# Side-chain changes in a minibinder against a peptidase M15A C-terminal domain-containing protein

Target: MKKLSDHFFEEDFRCKCNVCKREDFRLHLGLVGILEMIAEHFKKQVKIFSAYWCDQYYESLKKNHRSYHPMGKAVHIAIDGVDIKELFKYAETIPGINGIGFYPKNNFIHIDTRPEDKKEAWIKEGESYFPLSADKRRQYGL

Starting binder: MSEEEEEEEEELLLGLSEIDRRYEKERYQFMQKLEYLYLTGNTEEFARFIKAYIRFMREYMRKRAEALKQQ

Here is the predicted structure of the unmutated complex.
């Protein structure tokens, strides 16, 4: 298991599907710094629920929109004992997070390092995605 | 908007643009170095540069916040 930083190992970013056998992955290395900044801010370990998606796994999800997980640019994260609203609001302040999603049913957030001209913020309610409008911010306390 | 307010806004936007430009230039250099250290197996140096990258991001955040306060 290769250590990358104080809180993270390569294994944390590998695809978790049963097909690719976790032998290959992609990781945009700036994401490690972003995650360490989050861990330092809350003084707690960051749980990574999902990161790199191998081609077979991504294809099986049948998504009809672009994902940055297959490029190694995205993670789903939460921190035990930290409200995901507070995690989301802090993550919004970090340079390089250009994609950010609030996933209340899953009780985690999405962050990714997409190009700045593709910047996007959203809410996932069940299986549905909505832009992070002023109304949605008020609804979720964001 | 008064002429004085337009001049102040323009000066702020130029200052923020310079801060952002320097950040992007330096960030690119950090990414190149991190990639080199990762690909060559220099794991201890990689971890040290991650800490330097965090300090760099915090410095940028502080500079931007300070510029916005002077509005």
């Amino acid at each position: 298991m290769k250590k990358l930083s104080d809180h993270f190992f390569e294994e944390d970013f590998r695809c978790k599907c049963n097909v690719c056998k976790r032998e290959d992955f992609r990781l945009h290395l700036g994401l490690v710094g972003i995650l360490e900044m989050i861990a330092e801010h809350f003084k707690k370990q960051v749980k990574i629920f999902s990161a790199y998606w191998c081609d077979q796994y991504y294809e099986s999800l049948k998504k009809n929109h672009r994902s940055y997980h297959p490029m190694g640019k995205a993670v789903h994260i939460a921190i035990d004992g930290v409200d995901i609203k507070e995690l989301f609001k802090y993550a919004e302040t970090i340079p390089g997070i250009n994609g950010i999603g609030f996933y209340p049913k899953n009780n985690f957030i999405h962050i990714d390092t997409r190009p700045e001209d593709k910047k996007e913020a959203w809410i996932k309610e069940g299986e549905s995605y909505f832009p992070l409008s002023a109304d949605k911010r008020r609804q979720y306390g964001l | 908007m008064s002429e004085e307010e337009e001049e102040e806004e323009e000066e702020l936007l130029l200052g923020l643009s310079e801060i952002d430009r320097r950040y992007e230039k330096e960030r690119y250099q950090f990414m190149q170095k991190l990639e080199y250290l990762y690909l060559t197996g220099n794991t201890e140096e990689f971890a040290r540069f991650i800490k330097a990258y965090i300090r760099f991001m915090r410095e940028y955040m502080r500079k931007r916040a300070e510029a916005l306060k002077q509005q």

The target was a peptidase M15A C-terminal domain-containing protein from the Cyanobacteriota/Melainabacteria group. The site centred on its helical stretch from Leu29 to Glu40, with Lys2 to Asp6 and Glu10 on one side and Thr93, Pro95 and Glu116 on the other. The 71-residue binder met this surface with its second and third helices.

All structures, and the binding outcomes drawn from them, were computed rather than measured. Each variant was made from and compared with the incumbent, the best design so far.

## 1. Y38K/I50E

Binder Tyr38 lay against target Leu4, Glu10 and Leu29 and hydrogen-bonded to Glu10, while binder Ile50 covered target Val32, Gly33 and Glu36. When tested, Y38K/I50E came out far behind the incumbent in prediction. No reliable pose emerged. Either new charge may have been costly against nonpolar surface.

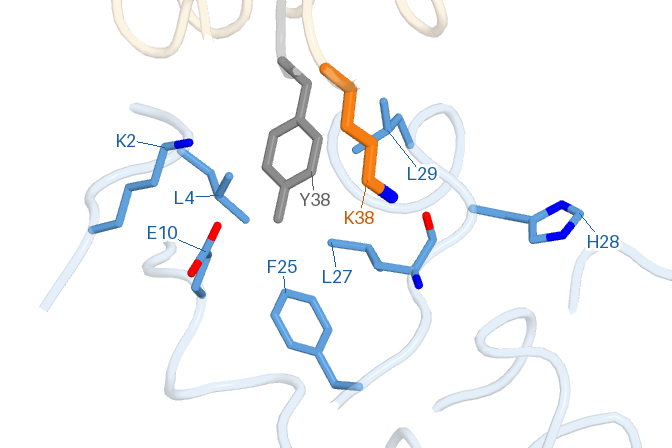
Y38K laid onto the earlier pose near target Leu4, Glu10 and Leu29, with the old side chain gray, the new one orange and target residues blue. Throughout, dashed lines are the polar contacts of just the one model drawn; only those that persist from model to model count as bonds in the text.

## 2. L34D

Binder Leu34 rested on target Leu29. The L34D variant was predicted to bind far less tightly than the incumbent. Asp34 hydrogen-bonded to target His28 and the backbone of Leu29 and Gly30, but the pose shifted and binder Tyr38 left both target leucines. The new bonds probably could not repay desolvating a carboxylate and disturbing that packing.

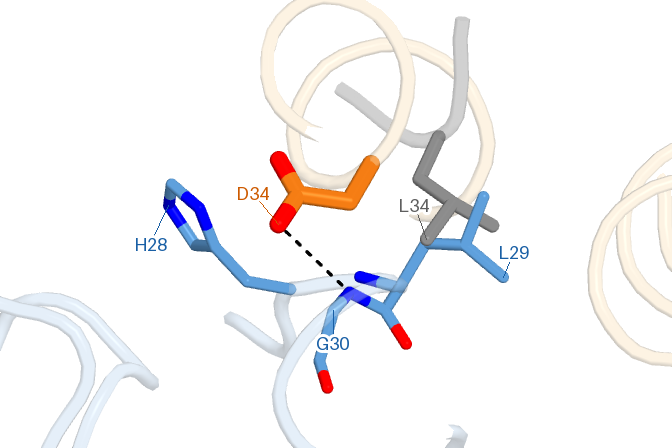
L34D beside target His28, Leu29 and Gly30, with the old binder laid onto the new pose.

## 3. I50S/R58Y

Binder Ile50 sat over target Val32, Gly33 and Glu36; binder Arg58 leaned on target Met37 and formed a salt bridge with Glu40. With I50S/R58Y in place, predicted binding fell sharply. The complex could not be modelled with confidence. Lost nonpolar bulk, the lost charge pair or both could have been responsible.

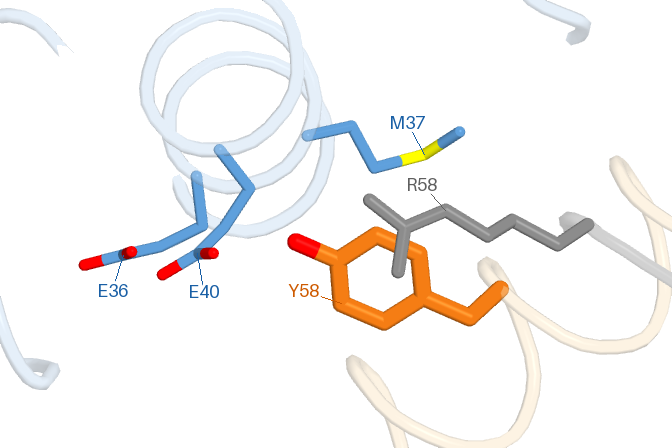
R58Y near target Glu36, Met37 and Glu40.

## 4. R58G

This change alone replaced binder Arg58, the partner of target Met37 and Glu40. R58G came out far behind the incumbent in the calculation. Gly58 made no lasting contact, and binder Leu34 lost target Leu29. Arginine's aliphatic stem and charged tip seemed well matched to a methionine beside a glutamate, though glycine may also have loosened the helix.

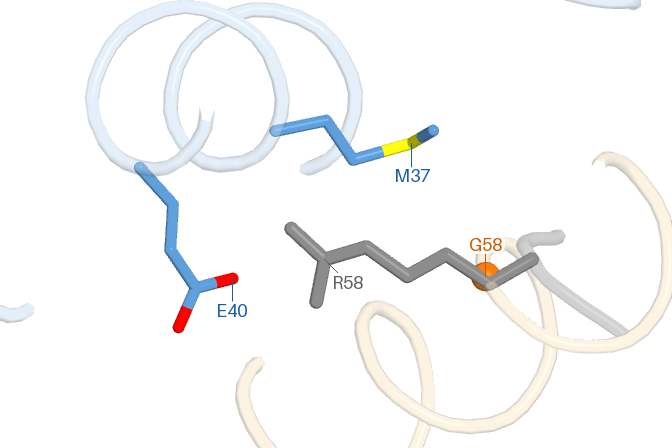
R58G near target Met37 and Glu40.

## 5. Y38L

Binder Tyr38 bridged target Leu4, Leu29 and Glu10. The Y38L variant was expected to bind far less tightly than the incumbent. It gave no dependable pose. Hydrophobicity alone was apparently insufficient, since leucine lacks both the ring's reach and the hydroxyl that bonded to target Glu10.

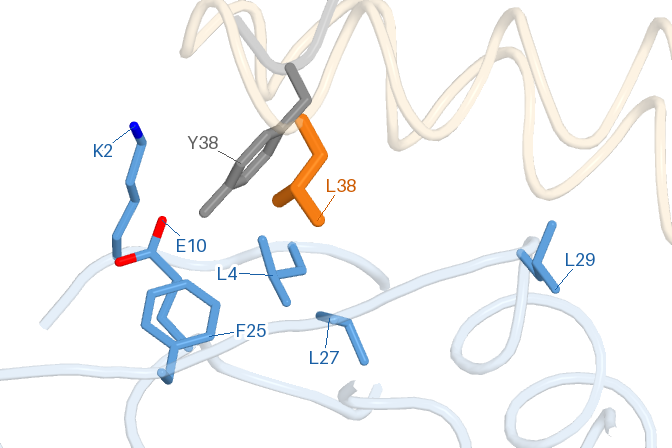
Y38L near target Leu4, Glu10 and Leu29.

## 6. Y38I/Y53H

Binder Tyr38 met target Leu4, Glu10 and Leu29, and binder Tyr53 lay over target Gly30 and Gly33. With Y38I/Y53H in place, modelled binding dropped steeply. The pose was again uncertain. Given Y38L, losing Tyr38 could have been enough, so the histidine's effect remained unknown.

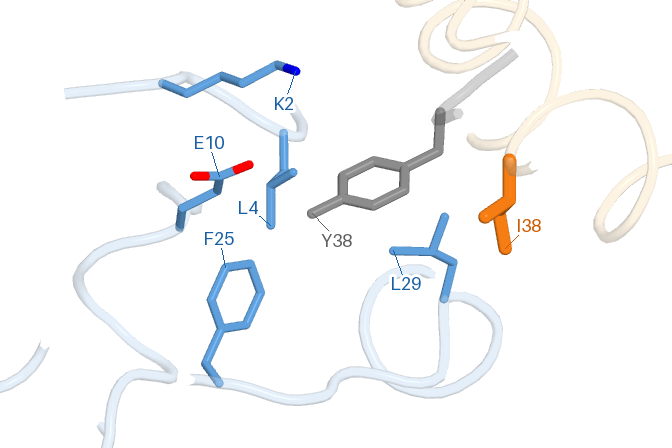
Y38I near target Leu4, Glu10 and Leu29.

## 7. T43Q/K51S

Binder Thr43 grazed target Lys2 and Lys3, and binder Lys51 formed a salt bridge with target Asp6. The pair was predicted to come out far behind the incumbent. Gln43 only brushed target Lys2, Ser51 held no contact, and binder Ile50 lost target Gly33 and Glu36. The missing salt bridge was the likelier cause, although neither change was tested alone.

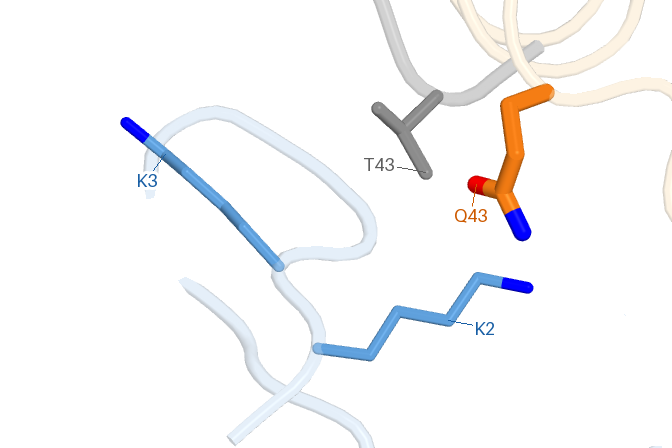
T43Q near target Lys2 and Lys3.

## 8. E35D

Binder Glu35 made only a glancing contact with target Leu29. The E35D variant was computed to bind far less tightly than the incumbent. Asp35 was equally peripheral, but binder Tyr23, Ile50 and Tyr53 lost target Pro95, Gly33 and Gly30, respectively. The local contacts did not explain this; aspartate's lower helix propensity was one possibility.

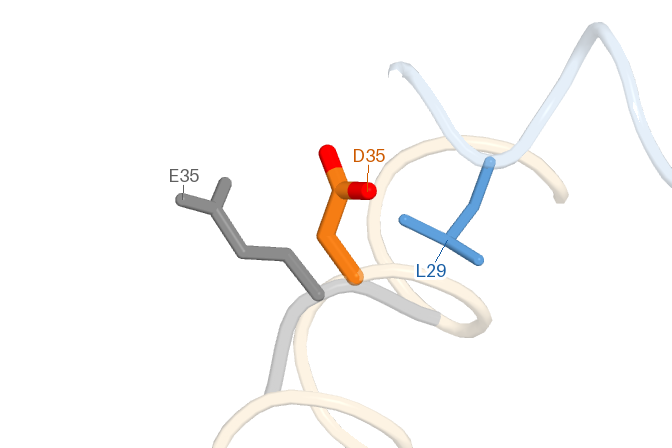
E35D near target Leu29.

## 9. F46W/I54M

Binder Phe46 contacted target Leu4 and Leu29, while binder Ile54 spanned target Gly33, Glu36, Met37 and Glu40. With F46W/I54M in place, predicted binding fell a long way. Trp46 traded target Leu29 for Val32, and Met54 lost target Gly33. The bulkier ring or the longer chain may have kept the helix from seating closely.

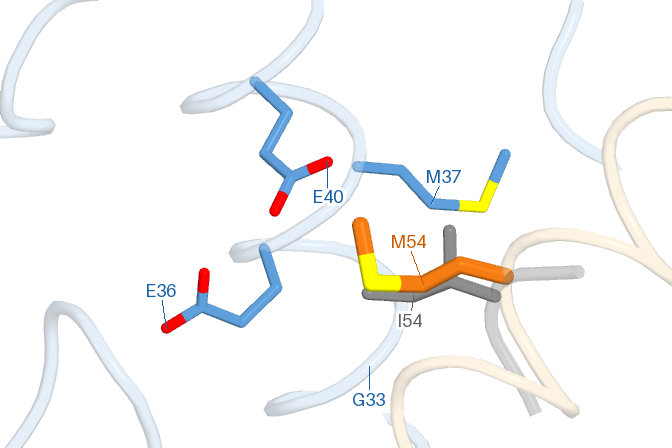
I54M near target Gly33, Glu36, Met37 and Glu40.

## 10. I54V/M57I

Binder Ile54 touched target Gly33, Glu36, Met37 and Glu40; binder Met57 touched target Gly33, Ile34, Met37 and Pro95. When tested, I54V/M57I came out ahead in prediction and became the incumbent. Val54 kept target Gly33 and Met37, and Ile57 kept target Met37 and Pro95. Binder Tyr38 stopped packing against target Glu10 but retained the hydrogen bond.

Compact, branched side chains perhaps fitted this surface with less strain, and valine no longer pressed a nonpolar group against two glutamates. The credit belonged to the pair.

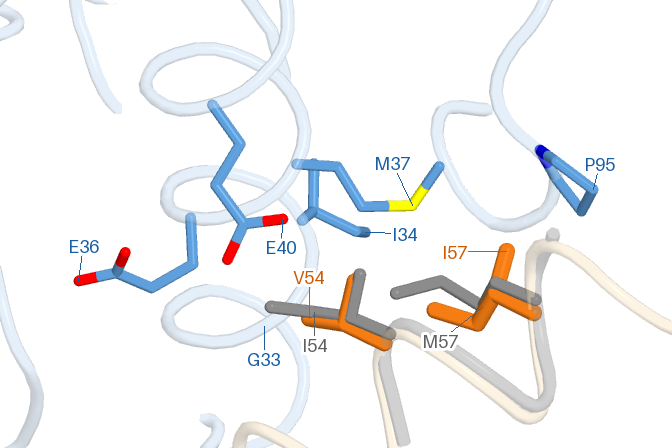
I54V/M57I near target Gly33, Ile34, Glu36, Met37, Glu40 and Pro95.

## 11. Y38E/A47S

Binder Tyr38 now lay against target Lys2, Leu4 and Leu29, still bonded to Glu10, and binder Ala47 skimmed target Leu4 and Ser5. The Y38E/A47S variant was expected to bind far less tightly than the incumbent. No trustworthy pose was found. Losing the tyrosine probably dominated, perhaps compounded by placing an acid near target Glu10.

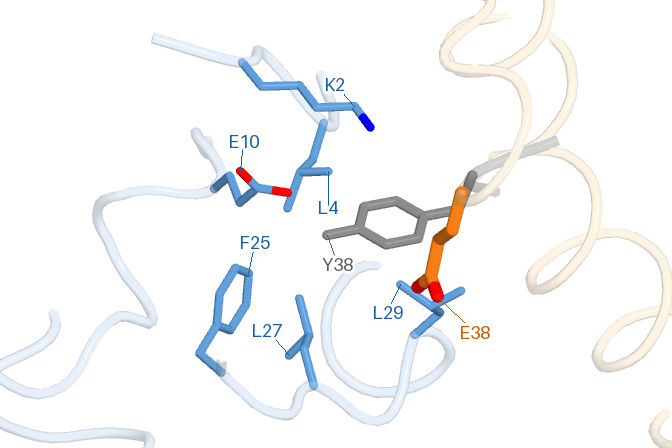
Y38E laid onto the earlier pose near target Lys2, Leu4, Glu10 and Leu29.

## 12. E24L

Binder Glu24 sat close to the like-charged target Glu116. With E24L in place, predicted binding rose, and this variant became the incumbent, retaining I54V/M57I. Leu24 packed against target Glu116, binder Arg27 gained a salt bridge to the same residue, and binder Tyr38 regained its packing on target Glu10. Removing the repulsion probably freed the target's glutamate to pair with the arginine.

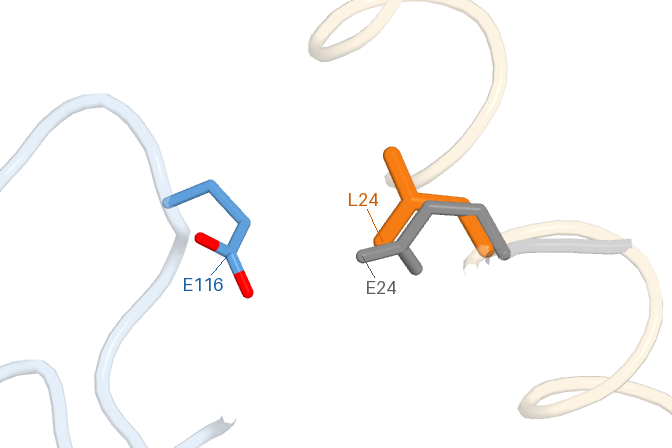
E24L beside target Glu116.

## 13. L34M/F46L

Binder Leu34 and Phe46 both contacted target Leu29, and Phe46 also reached target Leu4. The calculation put L34M/F46L about level with the incumbent, which was kept. Both new residues touched target Leu29, although Leu46 missed Leu4. Binder Ile50 gained target Ser5 while losing Gly33 and Glu36. These similar hydrophobic side chains apparently rearranged the packing without net benefit.

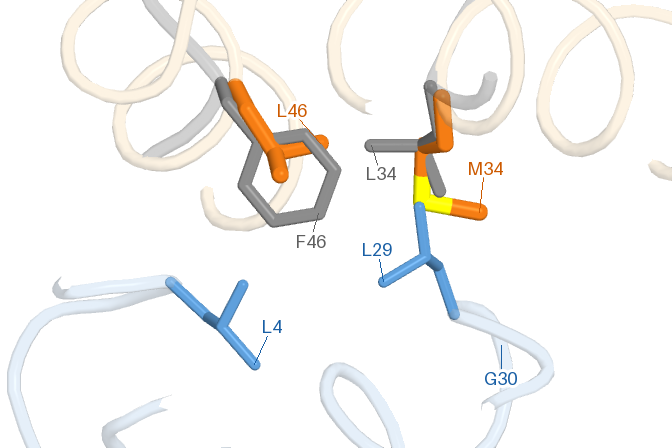
L34M/F46L near target Leu4, Leu29 and Gly30.

## 14. I50M/M61R

Binder Ile50 covered target Val32, Gly33 and Glu36, and binder Met61 lay on target Met37, Thr93 and Pro95. The I50M/M61R variant was predicted to bind less tightly than the incumbent. Arg61 kept those partners and added hydrogen bonds to target Thr93, including its backbone, but Met50 retained only target Val32. Poorer coverage at position 50, or the cost of partly burying arginine, may have outweighed the bonds.

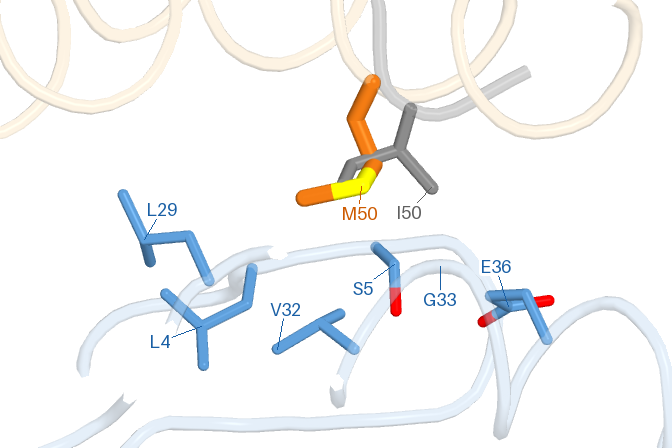
I50M near target Val32, Gly33 and Glu36.

## 15. F46L/A47V

Binder Phe46 rested on target Leu4 and Leu29, while binder Ala47 had little contact with target Leu4 and Ser5. With F46L/A47V in place, modelled binding stayed about level, and the incumbent was kept. Leu46 held only target Leu4, Val47 reached target Lys3 and Ser5, and binder Ile50 again exchanged target Gly33 and Glu36 for Ser5. Gains on the target's loop plausibly offset losses on its helix.

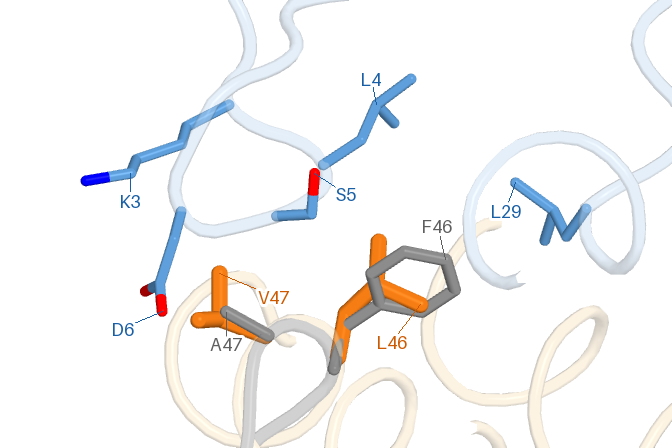
F46L/A47V near target Lys3, Leu4, Ser5 and Leu29.

## 16. L34I

Binder Leu34 lay against target Leu29. When tested, L34I came out far behind the incumbent in prediction. Ile34 still touched target Leu29, and only the contact of binder Ile50 with target Gly33 was lost, which hardly explained the drop. Branching next to the backbone may have fitted poorly where leucine, and methionine alongside F46L, had been accommodated.

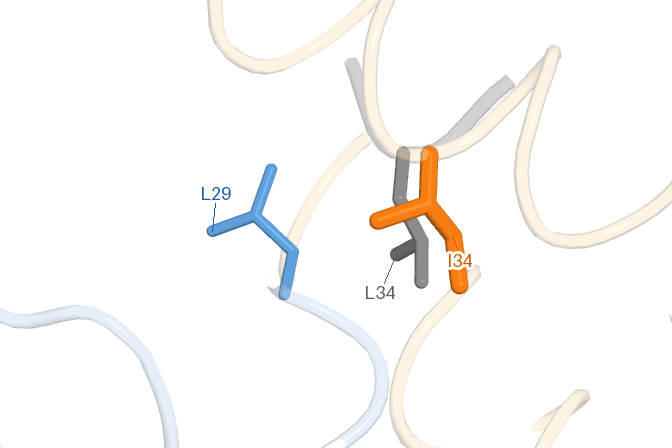
L34I beside target Leu29.

## The best design

The best design was variant 12, carrying E24L/I54V/M57I. It was predicted to bind better than the starting design, with a confidently modelled interface.

Final binder: MSEEEEEEEEELLLGLSEIDRRYLKERYQFMQKLEYLYLTGNTEEFARFIKAYVRFIREYMRKRAEALKQQ

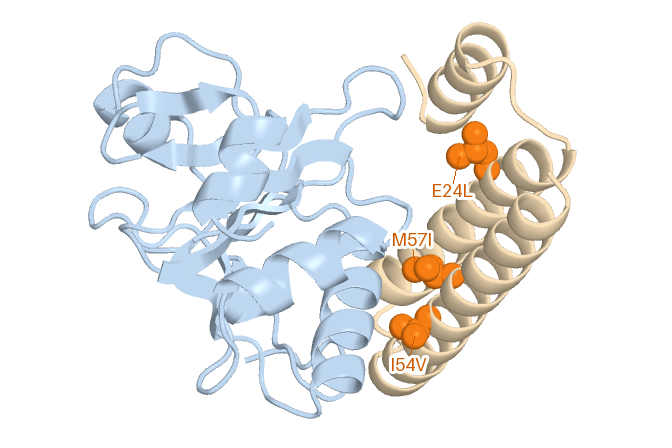
The whole final complex, with the target pale blue, the binder pale orange and side chains that differ from the start as orange spheres.

## What this target wants from a binder

The predictions favored tyrosine at binder position 38, with its ring on target Leu4 and Leu29 and a hydrogen bond to Glu10. Every variant lacking it lost a reliable pose. Nearby, they favored leucine at binder position 34 over aspartate or isoleucine. Phenylalanine suited position 46, and paired changes that included leucine there were tolerated.

Along target Gly30 to Met37 and on to Pro95, the favored binder surface was largely nonpolar: Ile50, the compact Val54/Ile57 pair and Met61. Binder Tyr23, Met31, Tyr53 and Tyr60 completed it, though none was varied alone.

Around that core, the predictions favored positive residues facing the target's acids: binder Arg58 with Glu40, Arg27 with Glu116 and, less certainly, Lys51 with Asp6. Leucine was preferred to glutamate at binder position 24, beside target Glu116.

The models argued against like-charge neighbours, removing salt bridges and trading nonpolar packing for hydrogen bonds. They also cautioned against assuming that conservative changes are harmless, since E35D and L34I each carried a large predicted cost.